# Designing a Minibinder against an Imm61 Family Immunity Protein

Our target is an Imm61 family immunity protein from Mycolicibacterium, and the site poses a mixed chemical problem. A greasy helix near the end of the chain offers hydrophobic side chains, while the neighbouring strands add acidic and tyrosine side chains. A binder has to bury the first and satisfy the second, using one compact surface. Immunity proteins typically protect bacteria by neutralising a partner toxin.

Everything here, structures and outcomes alike, is computed by a model that scores the interface; nothing is measured in the laboratory.

Target sequence: MVNAAPILSRTCAGWANTAGFTVDTYDDVTTLRPTTRGGATSWYQIRDRGRGRVELTEIDADGSECSELFAAGMDVLERYIIGMFVL

Starting binder, 90 residues: SEEEEKVEKLAKKVIEKLKKLIKKKKKDITEEEVRKIIKKVMKEFKVEVSNENIYIKVFISVAKFLLDYYKAKGNPYKVSKLEQFLKLVA

The predicted pose of the binder on its target:
Amino acid sequence: MVNAAPILSRTCAGWANTAGFTVDTYDDVTTLRPTTRGGATSWYQIRDRGRGRVELTEIDADGSECSELFAAGMDVLERYIIGMFVL
Amino acid sequence: SEEEEKVEKLAKKVIEKLKKLIKKKKKDITEEEVRKIIKKVMKEFKVEVSNENIYIKVFISVAKFLLDYYKAKGNPYKVSKLEQFLKLVA
């Protein structure tokens, strides 16, 4: 059974949008994709990994994936994401 | 508590390193640079860099320092974003 995609709060999605990322939820993943305005070349994926855990992965321009954060819940993960976009 | 003291020591060390970097650098400090310094200091203090709760608490302390810094520098955009961040996560 595939876990449902974690949904970002409106607040966190807004921070991502302001930082130059679009937020799309499809199937089992929420994707933060850079816009041309933002200048970023990496994008991010958020997945529910079961047992109350969520994972943020970074995908760089060549398609290499790296686990950025493996968190005990969406509250912690969203605080991390907002911090990524505050400066 | 023991964790709170550890967070305070880590934040103090990170802020010391940030002050040195800010003096050398002509461009604004980035979130990536802050993140790298926090993780480096956590490693120096034998704290697992994967400890997201300690990381976030240290980052909040650093954000408070940066808020004062940007208030003094007169950068209202950074001040507004840092105030919004602290309101959300504090």
């Amino acid at each position: 059974m595939v876990n449902a995609a974690p949904i970002l709060s409106r607040t966190c999605a807004g921070w991502a949008n302001t930082a130059g990322f679009t937020v799309d939820t499809y199937d089992d993943v929420t994707t933060l994709r850079p816009t041309t305005r933002g200048g970023a070349t990496s994008w991010y994926q958020i997945r529910d990994r079961g047992r109350g855990r969520v994972e943020l992965t970074e995908i760089d321009a060549d398609g290499s994936e790296c686990s950025e954060l493996f968190a005990a819940g969406m509250d912690v993960l969203e605080r991390y994401i907002i911090g990524m976009f505050v400066l | 508590s023991e964790e709170e003291e550890k967070v305070e020591k880590l934040a103090k060390k990170v802020i010391e390193k940030l002050k040195k970097l800010i003096k050398k650098k002509k461009k604004d400090i980035t979130e990536e640079e802050v993140r790298k310094i926090i993780k480096k200091v956590m490693k120096e203090f034998k704290v697992e860099v994967s400890n997201e709760n300690i990381y976030i608490k240290v980052f909040i302390s650093v954000a408070k320092f940066l808020l004062d810094y940007y208030k003094a520098k007169g950068n209202p955009y950074k001040v507004s974003k840092l105030e919004q961040f602290l309101k959300l996560v504090a």

In the starting model, binder helix 2 brings R35 to the target's acidic E68. Helices 3 and 4 cover the greasy side, with F59 and F85 both against the target's G83 and V86. Each mutant is compared with the parent sequence, and replaces it only if it is superior by the score.

## R to I at position 35, E to R at position 52, K to N at position 81

This mutant changes one residue on each of helices 2, 3 and 4. It is predicted to weaken binding by a large margin, so the parent sequence stays. In the parent, R35 forms a salt bridge with target E68, E52 touches V76, and K81 lies against W15 and V86. The model finds no dependable pose for the mutant, so we cannot divide the blame. One plausible factor is that I35 has no charge to offer E68.

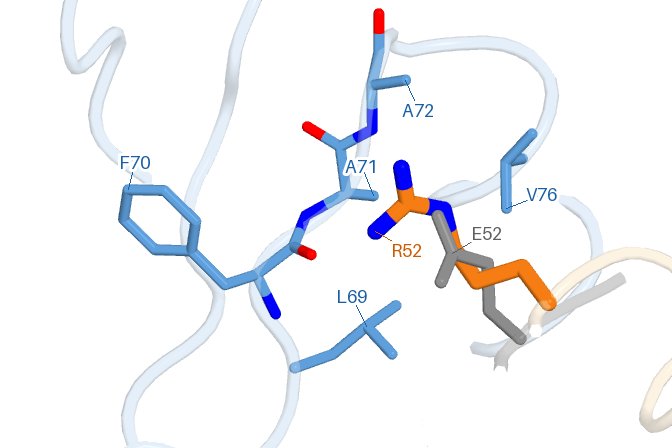
The E to R substitution at position 52, mutant laid onto the parent's pose, near target L69, F70, A71, A72 and V76; old side chain gray, new one orange, target residues blue. Only one of the repeated predictions is pictured each time, with dashes for its possible hydrogen bonds; some don't hold up in repeat predictions, and the text doesn't count them.

## K to H at position 39

Position 39 is also on helix 2, one turn beyond R35. Here a single substitution puts histidine in place of lysine, and predicted affinity is much higher. This mutant becomes the parent sequence. K39 makes only glancing contact with target E68 and Y80, whereas H39 hydrogen-bonds to both and rests against E68. That paired hydrogen bonding probably helps. Nearby, R35 gains a hydrogen bond to Y44. Not every change is welcome: binder E32 now sits close to target E58, and both are negative.

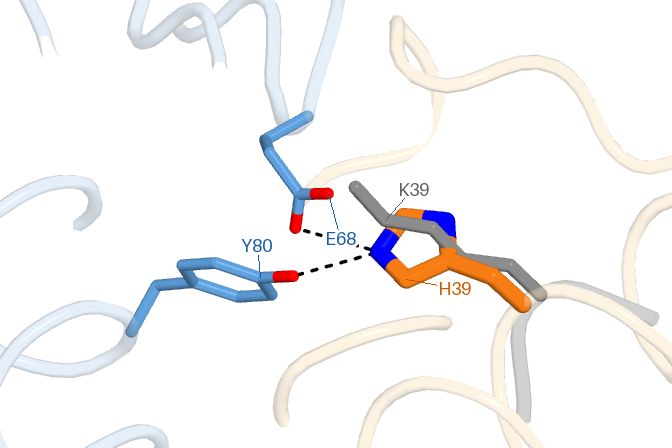
The K to H substitution at position 39, old binder laid onto the new pose, with target E68 and Y80.

## I to L at position 56

Now helix 3, where I56 touches target V76, R79 and Y80. Leucine, an isomer of isoleucine, replaces it, and the mutant is far inferior by the score. We keep the parent. Yet L56 touches the same three residues, so its own contacts don't explain the drop. The differences lie elsewhere: R35 loses its hydrogen bond to Y44, and V34 leaves L87. Perhaps the different branching of leucine disturbs the fit.

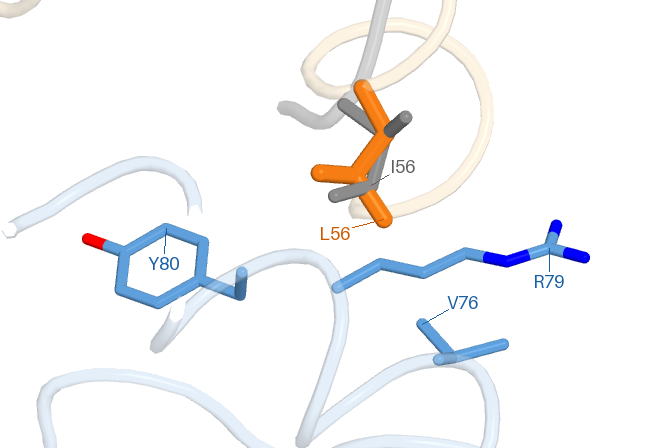
The I to L substitution at position 56, with target V76, R79 and Y80.

## L to F at position 66

L66, further along helix 3, covers target L87. Replacing it with phenylalanine is predicted to weaken binding greatly, and the parent is retained. F66 still covers L87, so greasy contact alone isn't enough. On helix 2, R35 gives up both its hydrogen bond to Y44 and its salt bridge with E58. The larger ring may be pushing the helices into a poorer arrangement.

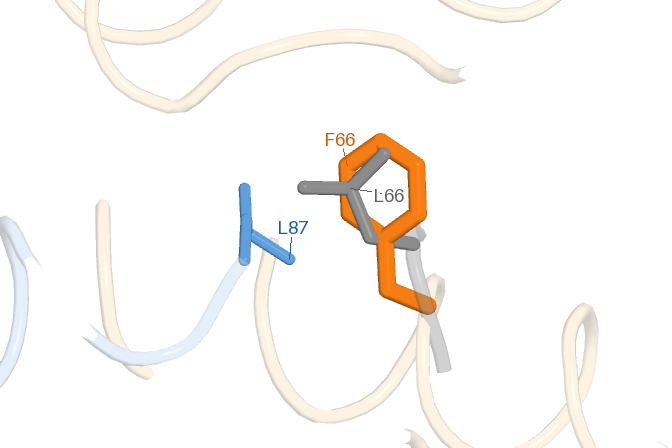
The L to F substitution at position 66, with target L87.

## E to S at position 32, F to A at position 59, A to M at position 63

This mutant combines one change on helix 2 with two on helix 3. Predicted affinity is far lower, and the parent sequence carries on. S32 removes the negative charge near target E58, which ought to be helpful on charge grounds. F59, however, covers Y80, G83 and L87, and alanine gives up most of that bulk, a likely cost. M63 replaces a residue that only grazes L87. With no trustworthy pose, the three effects stay tangled.

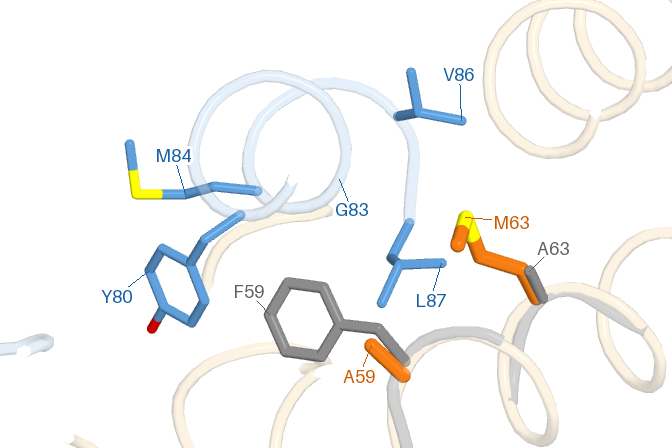
The F to A and A to M substitutions at positions 59 and 63, mutant laid onto the parent's pose, with target Y80, G83, M84, V86 and L87.

## V to I at position 34, R to Y at position 35, Q to E at position 84

Two neighbours on helix 2 change here, along with one residue on helix 4. By the score, the mutant is far inferior, and it is set aside. In the parent, R35 pairs with target E58 and E68, hydrogen-bonds to Y44 and touches M84. Tyrosine can't supply the positive charge, which may well matter between two acids. V34 meets L87, and Q84 meets W15. The new pose is too uncertain to show what becomes of any of them.

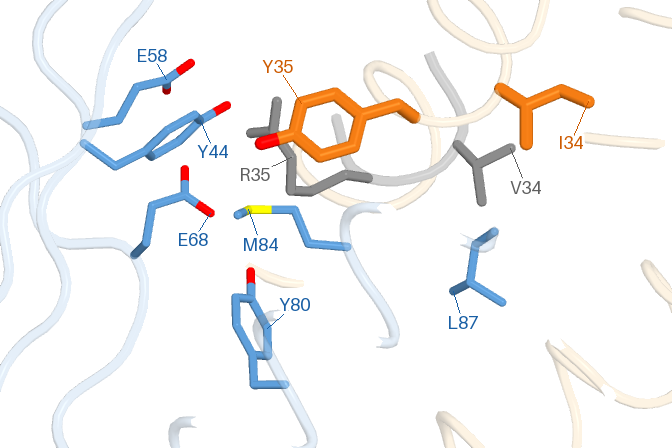
The V to I and R to Y substitutions at positions 34 and 35, mutant laid onto the parent's pose, with target Y44, E58, E68, Y80, M84 and L87.

## K to T at position 81

On helix 4, K81 lies along target W15 and V86. Threonine takes its place, and binding is predicted to weaken, plainly but less drastically than in the mutants we have just rejected. The parent remains. T81 still reaches V86 but no longer W15, presumably because its side chain is shorter. Elsewhere, binder S50 loses its contact with F70.

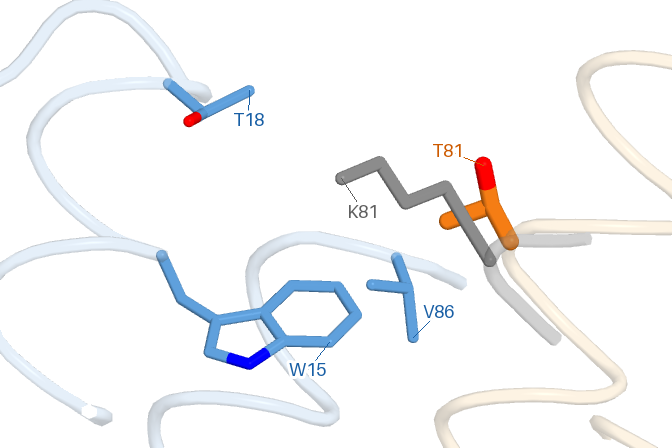
The K to T substitution at position 81, with target W15, T18 and V86.

## E to V at position 31

E31, early in helix 2, sits against target L87. Valine replaces it, and the mutant scores far below the parent, which we keep. This one is instructive, because V31 touches both M84 and L87 and so gains greasy contact. Meanwhile R35 loses its hydrogen bond to Y44, and V34 loses L87. The local gain may come at the expense of the rest of helix 2, though the contacts do not settle it.

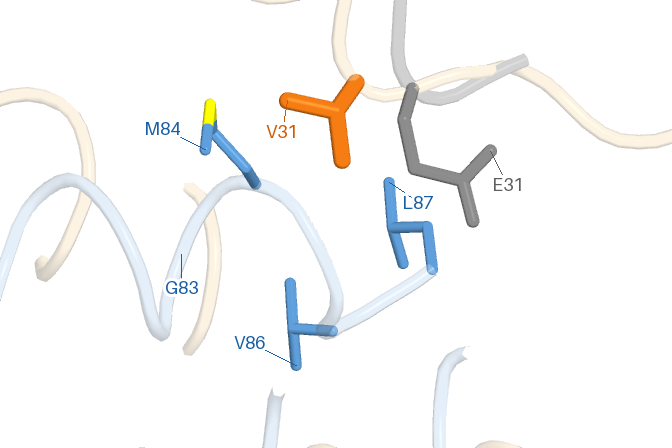
The E to V substitution at position 31, old binder laid onto the new pose, with target G83, M84, V86 and L87.

## I to E at position 56, L to T at position 66, F to L at position 85

Three greasy residues change, two on helix 3 and one on helix 4. Predicted affinity falls a long way, and the parent is unchanged. In the parent, I56 covers V76, R79 and Y80, L66 covers L87, and F85 covers I82, G83 and V86. Putting polar side chains at two of these places probably costs hydrophobic burial. Without a reliable pose, no single change can be singled out.

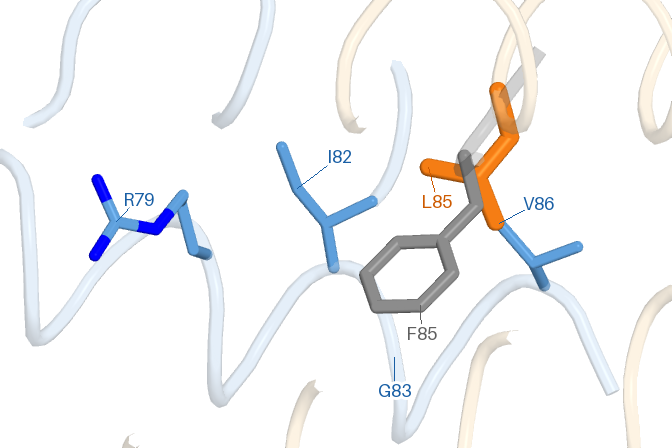
The F to L substitution at position 85, with target R79, I82, G83 and V86.

## E to Q at position 52, N to L at position 53, F to L at position 85

F85L appears again, now with two neighbours changed at the start of helix 3. The mutant is predicted to bind much more weakly, so the parent holds. The parent's E52 contacts L69, A71 and V76 and hydrogen-bonds to the backbone of A72; N53 only skims V76. F85 lies on I82, G83 and V86, where leucine offers less bulk and no ring. That may contribute, but once more the model gives no clear pose and the changes come together.

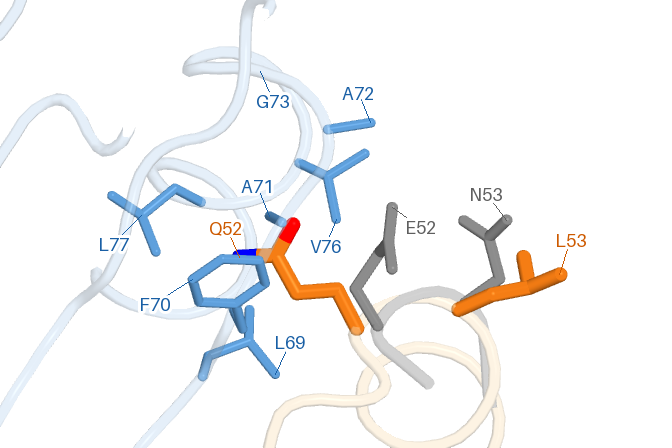
The E to Q and N to L substitutions at positions 52 and 53, mutant laid onto the parent's pose, with target L69, F70, A71, A72, G73, V76 and L77.

## A to P at position 63, L to F at position 66, K to I at position 81

This mutant places proline within helix 3, phenylalanine one turn later and isoleucine on helix 4. It is far inferior by the score, and the parent stays in place. F66 keeps L87, and I81 keeps both W15 and V86, yet the whole binder shifts and R35 loses Y44. Proline commonly disrupts helices, so P63 is a reasonable suspect, but L66F is also costly by itself.

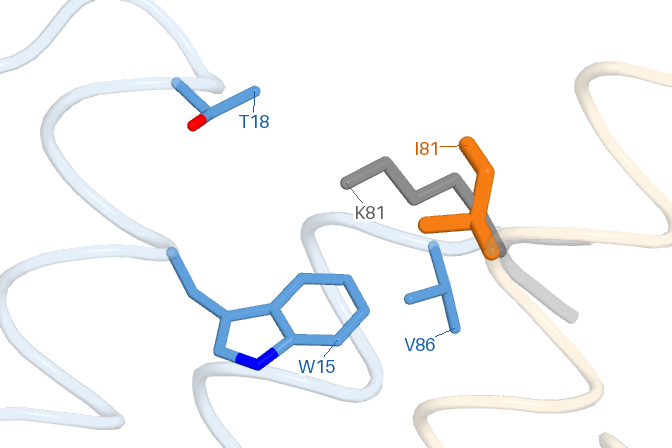
The K to I substitution at position 81, with target W15, T18 and V86.

## L to Y at position 82

L82 is on helix 4, facing target V86. Tyrosine goes in alone, and binding is predicted to weaken severely. The parent is kept. Tyrosine is larger than leucine and carries a hydroxyl, which may suit this greasy spot poorly. The model does not settle on a pose, so we can't see where the ring would go.

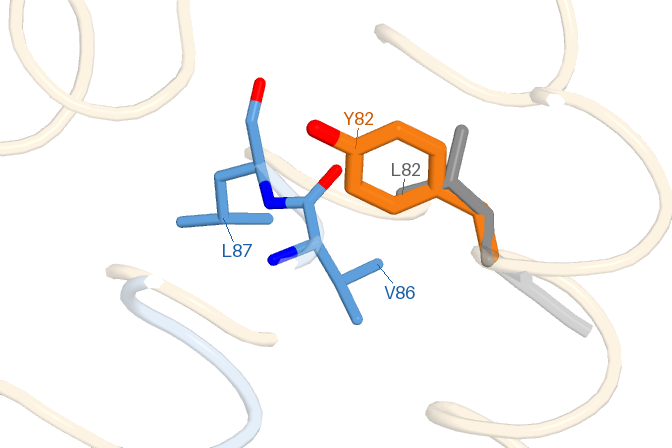
The L to Y substitution at position 82, mutant laid onto the parent's pose, with target V86 and L87.

## H to Q at position 39

Back to position 39, with glutamine in place of the histidine. Predicted affinity is essentially unchanged, so the parent keeps H39. Q39 retains the hydrogen bond to target E68 but loses the one to Y80. In partial exchange, binder Y55 now touches Y80, and E32 is no longer crowded against E58. The shared hydrogen bond to E68 may be why the two side chains are so nearly equivalent.

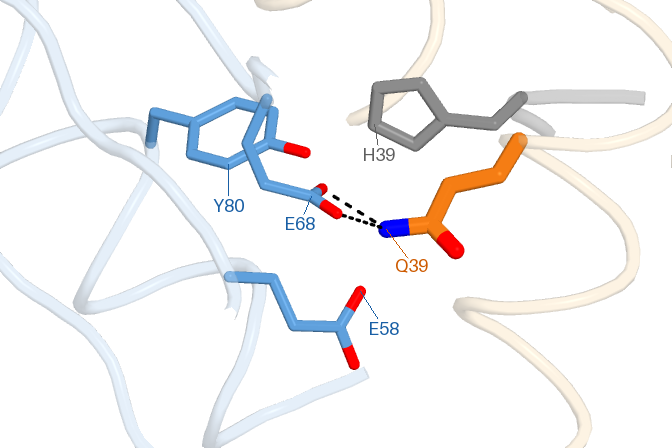
The H to Q substitution at position 39, with target E58, E68 and Y80.

## E to W at position 52, K to Y at position 78, F to H at position 85

One substitution falls on helix 3 and two on helix 4. The mutant is much inferior by the score, and the parent survives. It would replace E52 beside L69, A71 and V76, K78 with its hydrogen bond to the backbone of V86, and F85 on I82, G83 and V86. Histidine keeps a ring at 85, but a smaller and more polar one, perhaps a poor match for I82 and V86. The pose is unresolved, so that remains a guess.

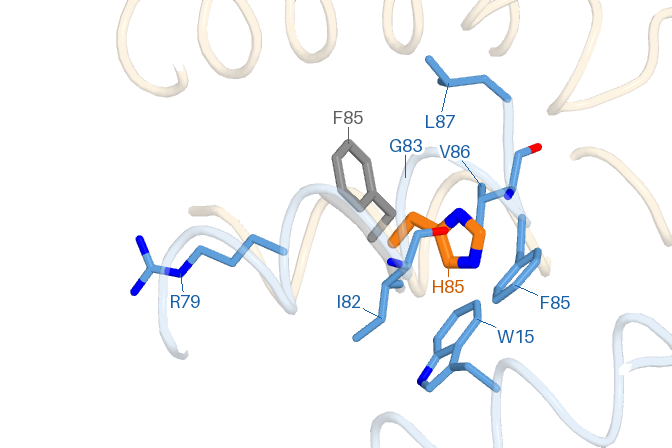
The F to H substitution at position 85, mutant laid onto the parent's pose, with target W15, R79, I82, G83, F85, V86 and L87.

## H to N at position 39, E to Y at position 52, F to L at position 59

Helix 2 changes once here and helix 3 twice. Predicted affinity is far lower, and we return to the parent. N39 is shorter than either H39 or Q39, and may not reach E68 as well. Y52 replaces a glutamate that touches L69, A71 and V76, while L59 replaces the ring over Y80, G83 and L87. No firm pose emerges to tell us which change hurts.

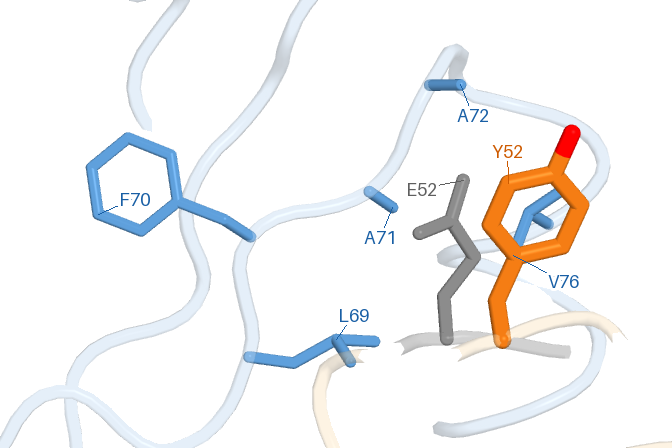
The E to Y substitution at position 52, with target L69, F70, A71, A72 and V76.

## E to K at position 52

Now position 52 changes by itself, from negative to positive. The mutant is predicted to bind far more weakly, and the parent sequence stands. K52 keeps V76 but loses L69, A71 and the hydrogen bond to the backbone of A72. The binder also shifts, and R35 loses Y44. A long, positively charged side chain may simply be a poor partner for this small nonpolar patch.

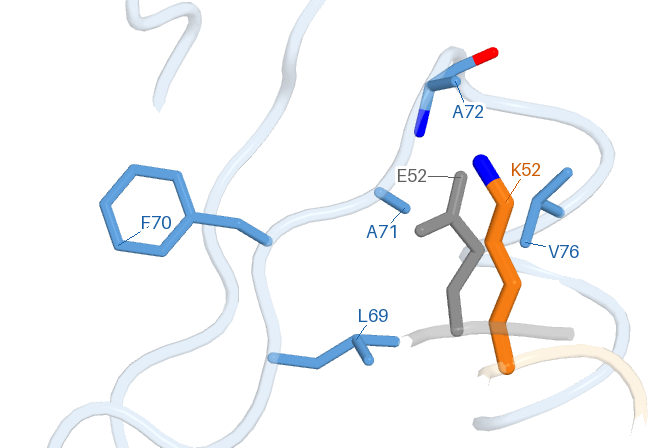
The E to K substitution at position 52, with target L69, F70, A71, A72 and V76.

## E to D at position 31, L to F at position 82, L to Q at position 88

One residue on helix 2 and two on helix 4 change. By the score this mutant is far worse, and the parent is untouched. The parent places E31 on L87, L82 on V86 and L88 on I82. Q88 would set a polar amide against I82, a probable loss of hydrophobic contact. The model offers no confident arrangement, so the share of each substitution is unknown.

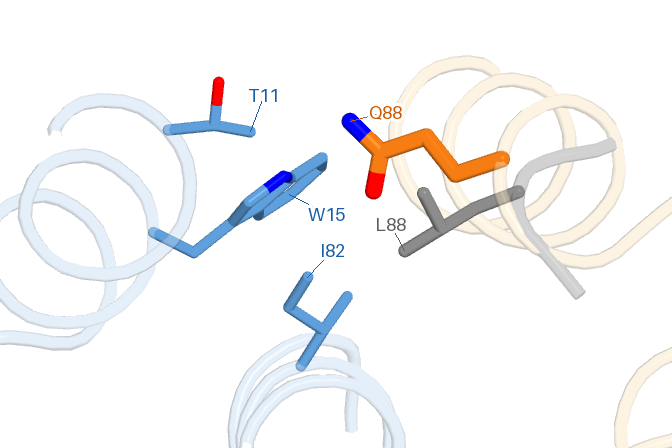
The L to Q substitution at position 88, with target T11, W15 and I82.

## F to N at position 85

Position 85 is finally tested alone, with asparagine replacing phenylalanine. Binding is predicted to weaken greatly, and F85 stays in the parent. That ring covers I82, G83 and V86; asparagine is small and polar, and likely can't fill the same greasy space. The pose itself is lost, but this time only one substitution can be responsible.

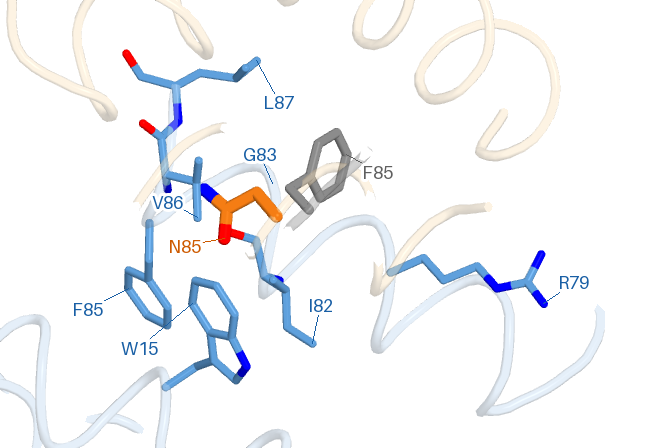
The F to N substitution at position 85, mutant laid onto the parent's pose, with target W15, R79, I82, G83, F85, V86 and L87.

## E to A at position 52, F to Q at position 59, F to Y at position 85

Two substitutions lie on helix 3 and one on helix 4. Together they are predicted to strengthen binding, by a plain margin, and this mutant becomes the parent. A52 keeps L69 and A71 but gives up V76 and the hydrogen bond to A72. Q59 still covers Y80, G83 and L87, and adds a hydrogen bond to the backbone of Y80. Y85 keeps I82, G83 and V86 and adds L87. There are losses too: K78 no longer hydrogen-bonds to V86, and K81 no longer touches it. The gains at 59 and 85 may outweigh these, but no mutant separates the three.

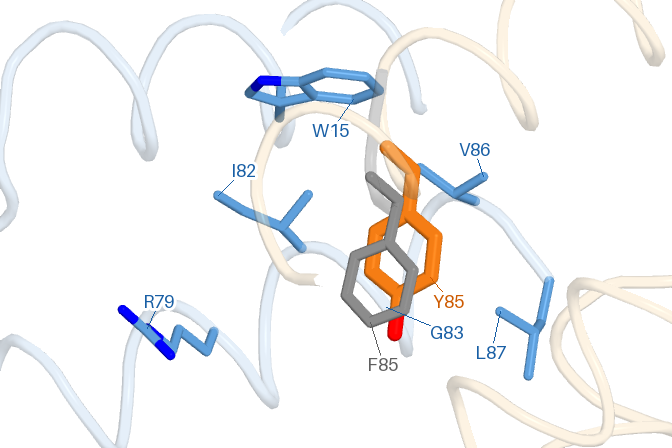
The F to Y substitution at position 85, with target W15, R79, I82, G83, V86 and L87.

## The final design

This last parent is the best design overall, and its predicted affinity is far higher than that of the starting binder. It carries K39H, E52A, F59Q and F85Y.

Final binder: SEEEEKVEKLAKKVIEKLKKLIKKKKKDITEEEVRKIIHKVMKEFKVEVSNANIYIKVQISVAKFLLDYYKAKGNPYKVSKLEQYLKLVA

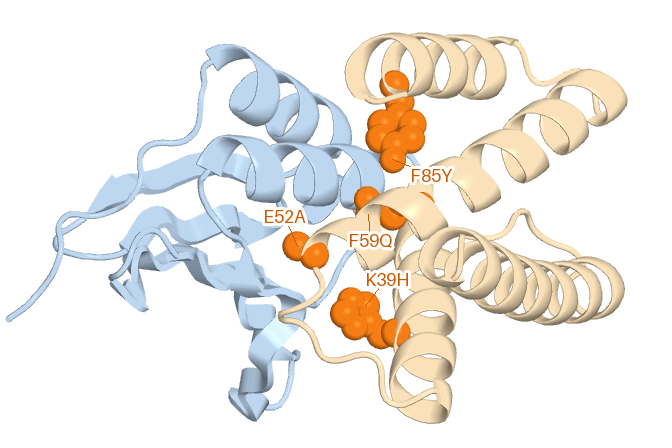
The whole final complex, target pale blue and binder pale orange, with the side chains that differ from the start as orange spheres.

## What this target wants from a binder

On helix 2, the predictions favor a positive charge at 35, facing target E58 and E68 and within reach of Y44. Both mutants that remove it do badly, though always in company. Position 39 favors histidine or glutamine, which hydrogen-bond to E68, over lysine. At 31, keep glutamate; valine is costly even with more greasy contact.

On helix 3, keep isoleucine at 56 and leucine at 66: close greasy substitutes fail there alone, so shape seems to matter as well as hydrophobicity. At 52, avoid lysine; small alanine is acceptable within the winning combination. At 59, glutamine works in that same combination, while alanine and leucine appear only in mutants that fail.

On helix 4, position 85 wants a large aromatic ring over I82, G83 and V86. Phenylalanine serves, tyrosine succeeds in combination, and asparagine clearly doesn't. Keep leucine at 82, where tyrosine fails alone, and lysine at 81, where threonine loses W15.

The broader lesson is to look beyond the substituted residue. Several mutants keep or even extend their local contacts, yet lose R35's hydrogen bond to Y44 and score far worse. That is a correlation, not a proven cause, but it is a good reason to check the whole interface before trusting one new contact.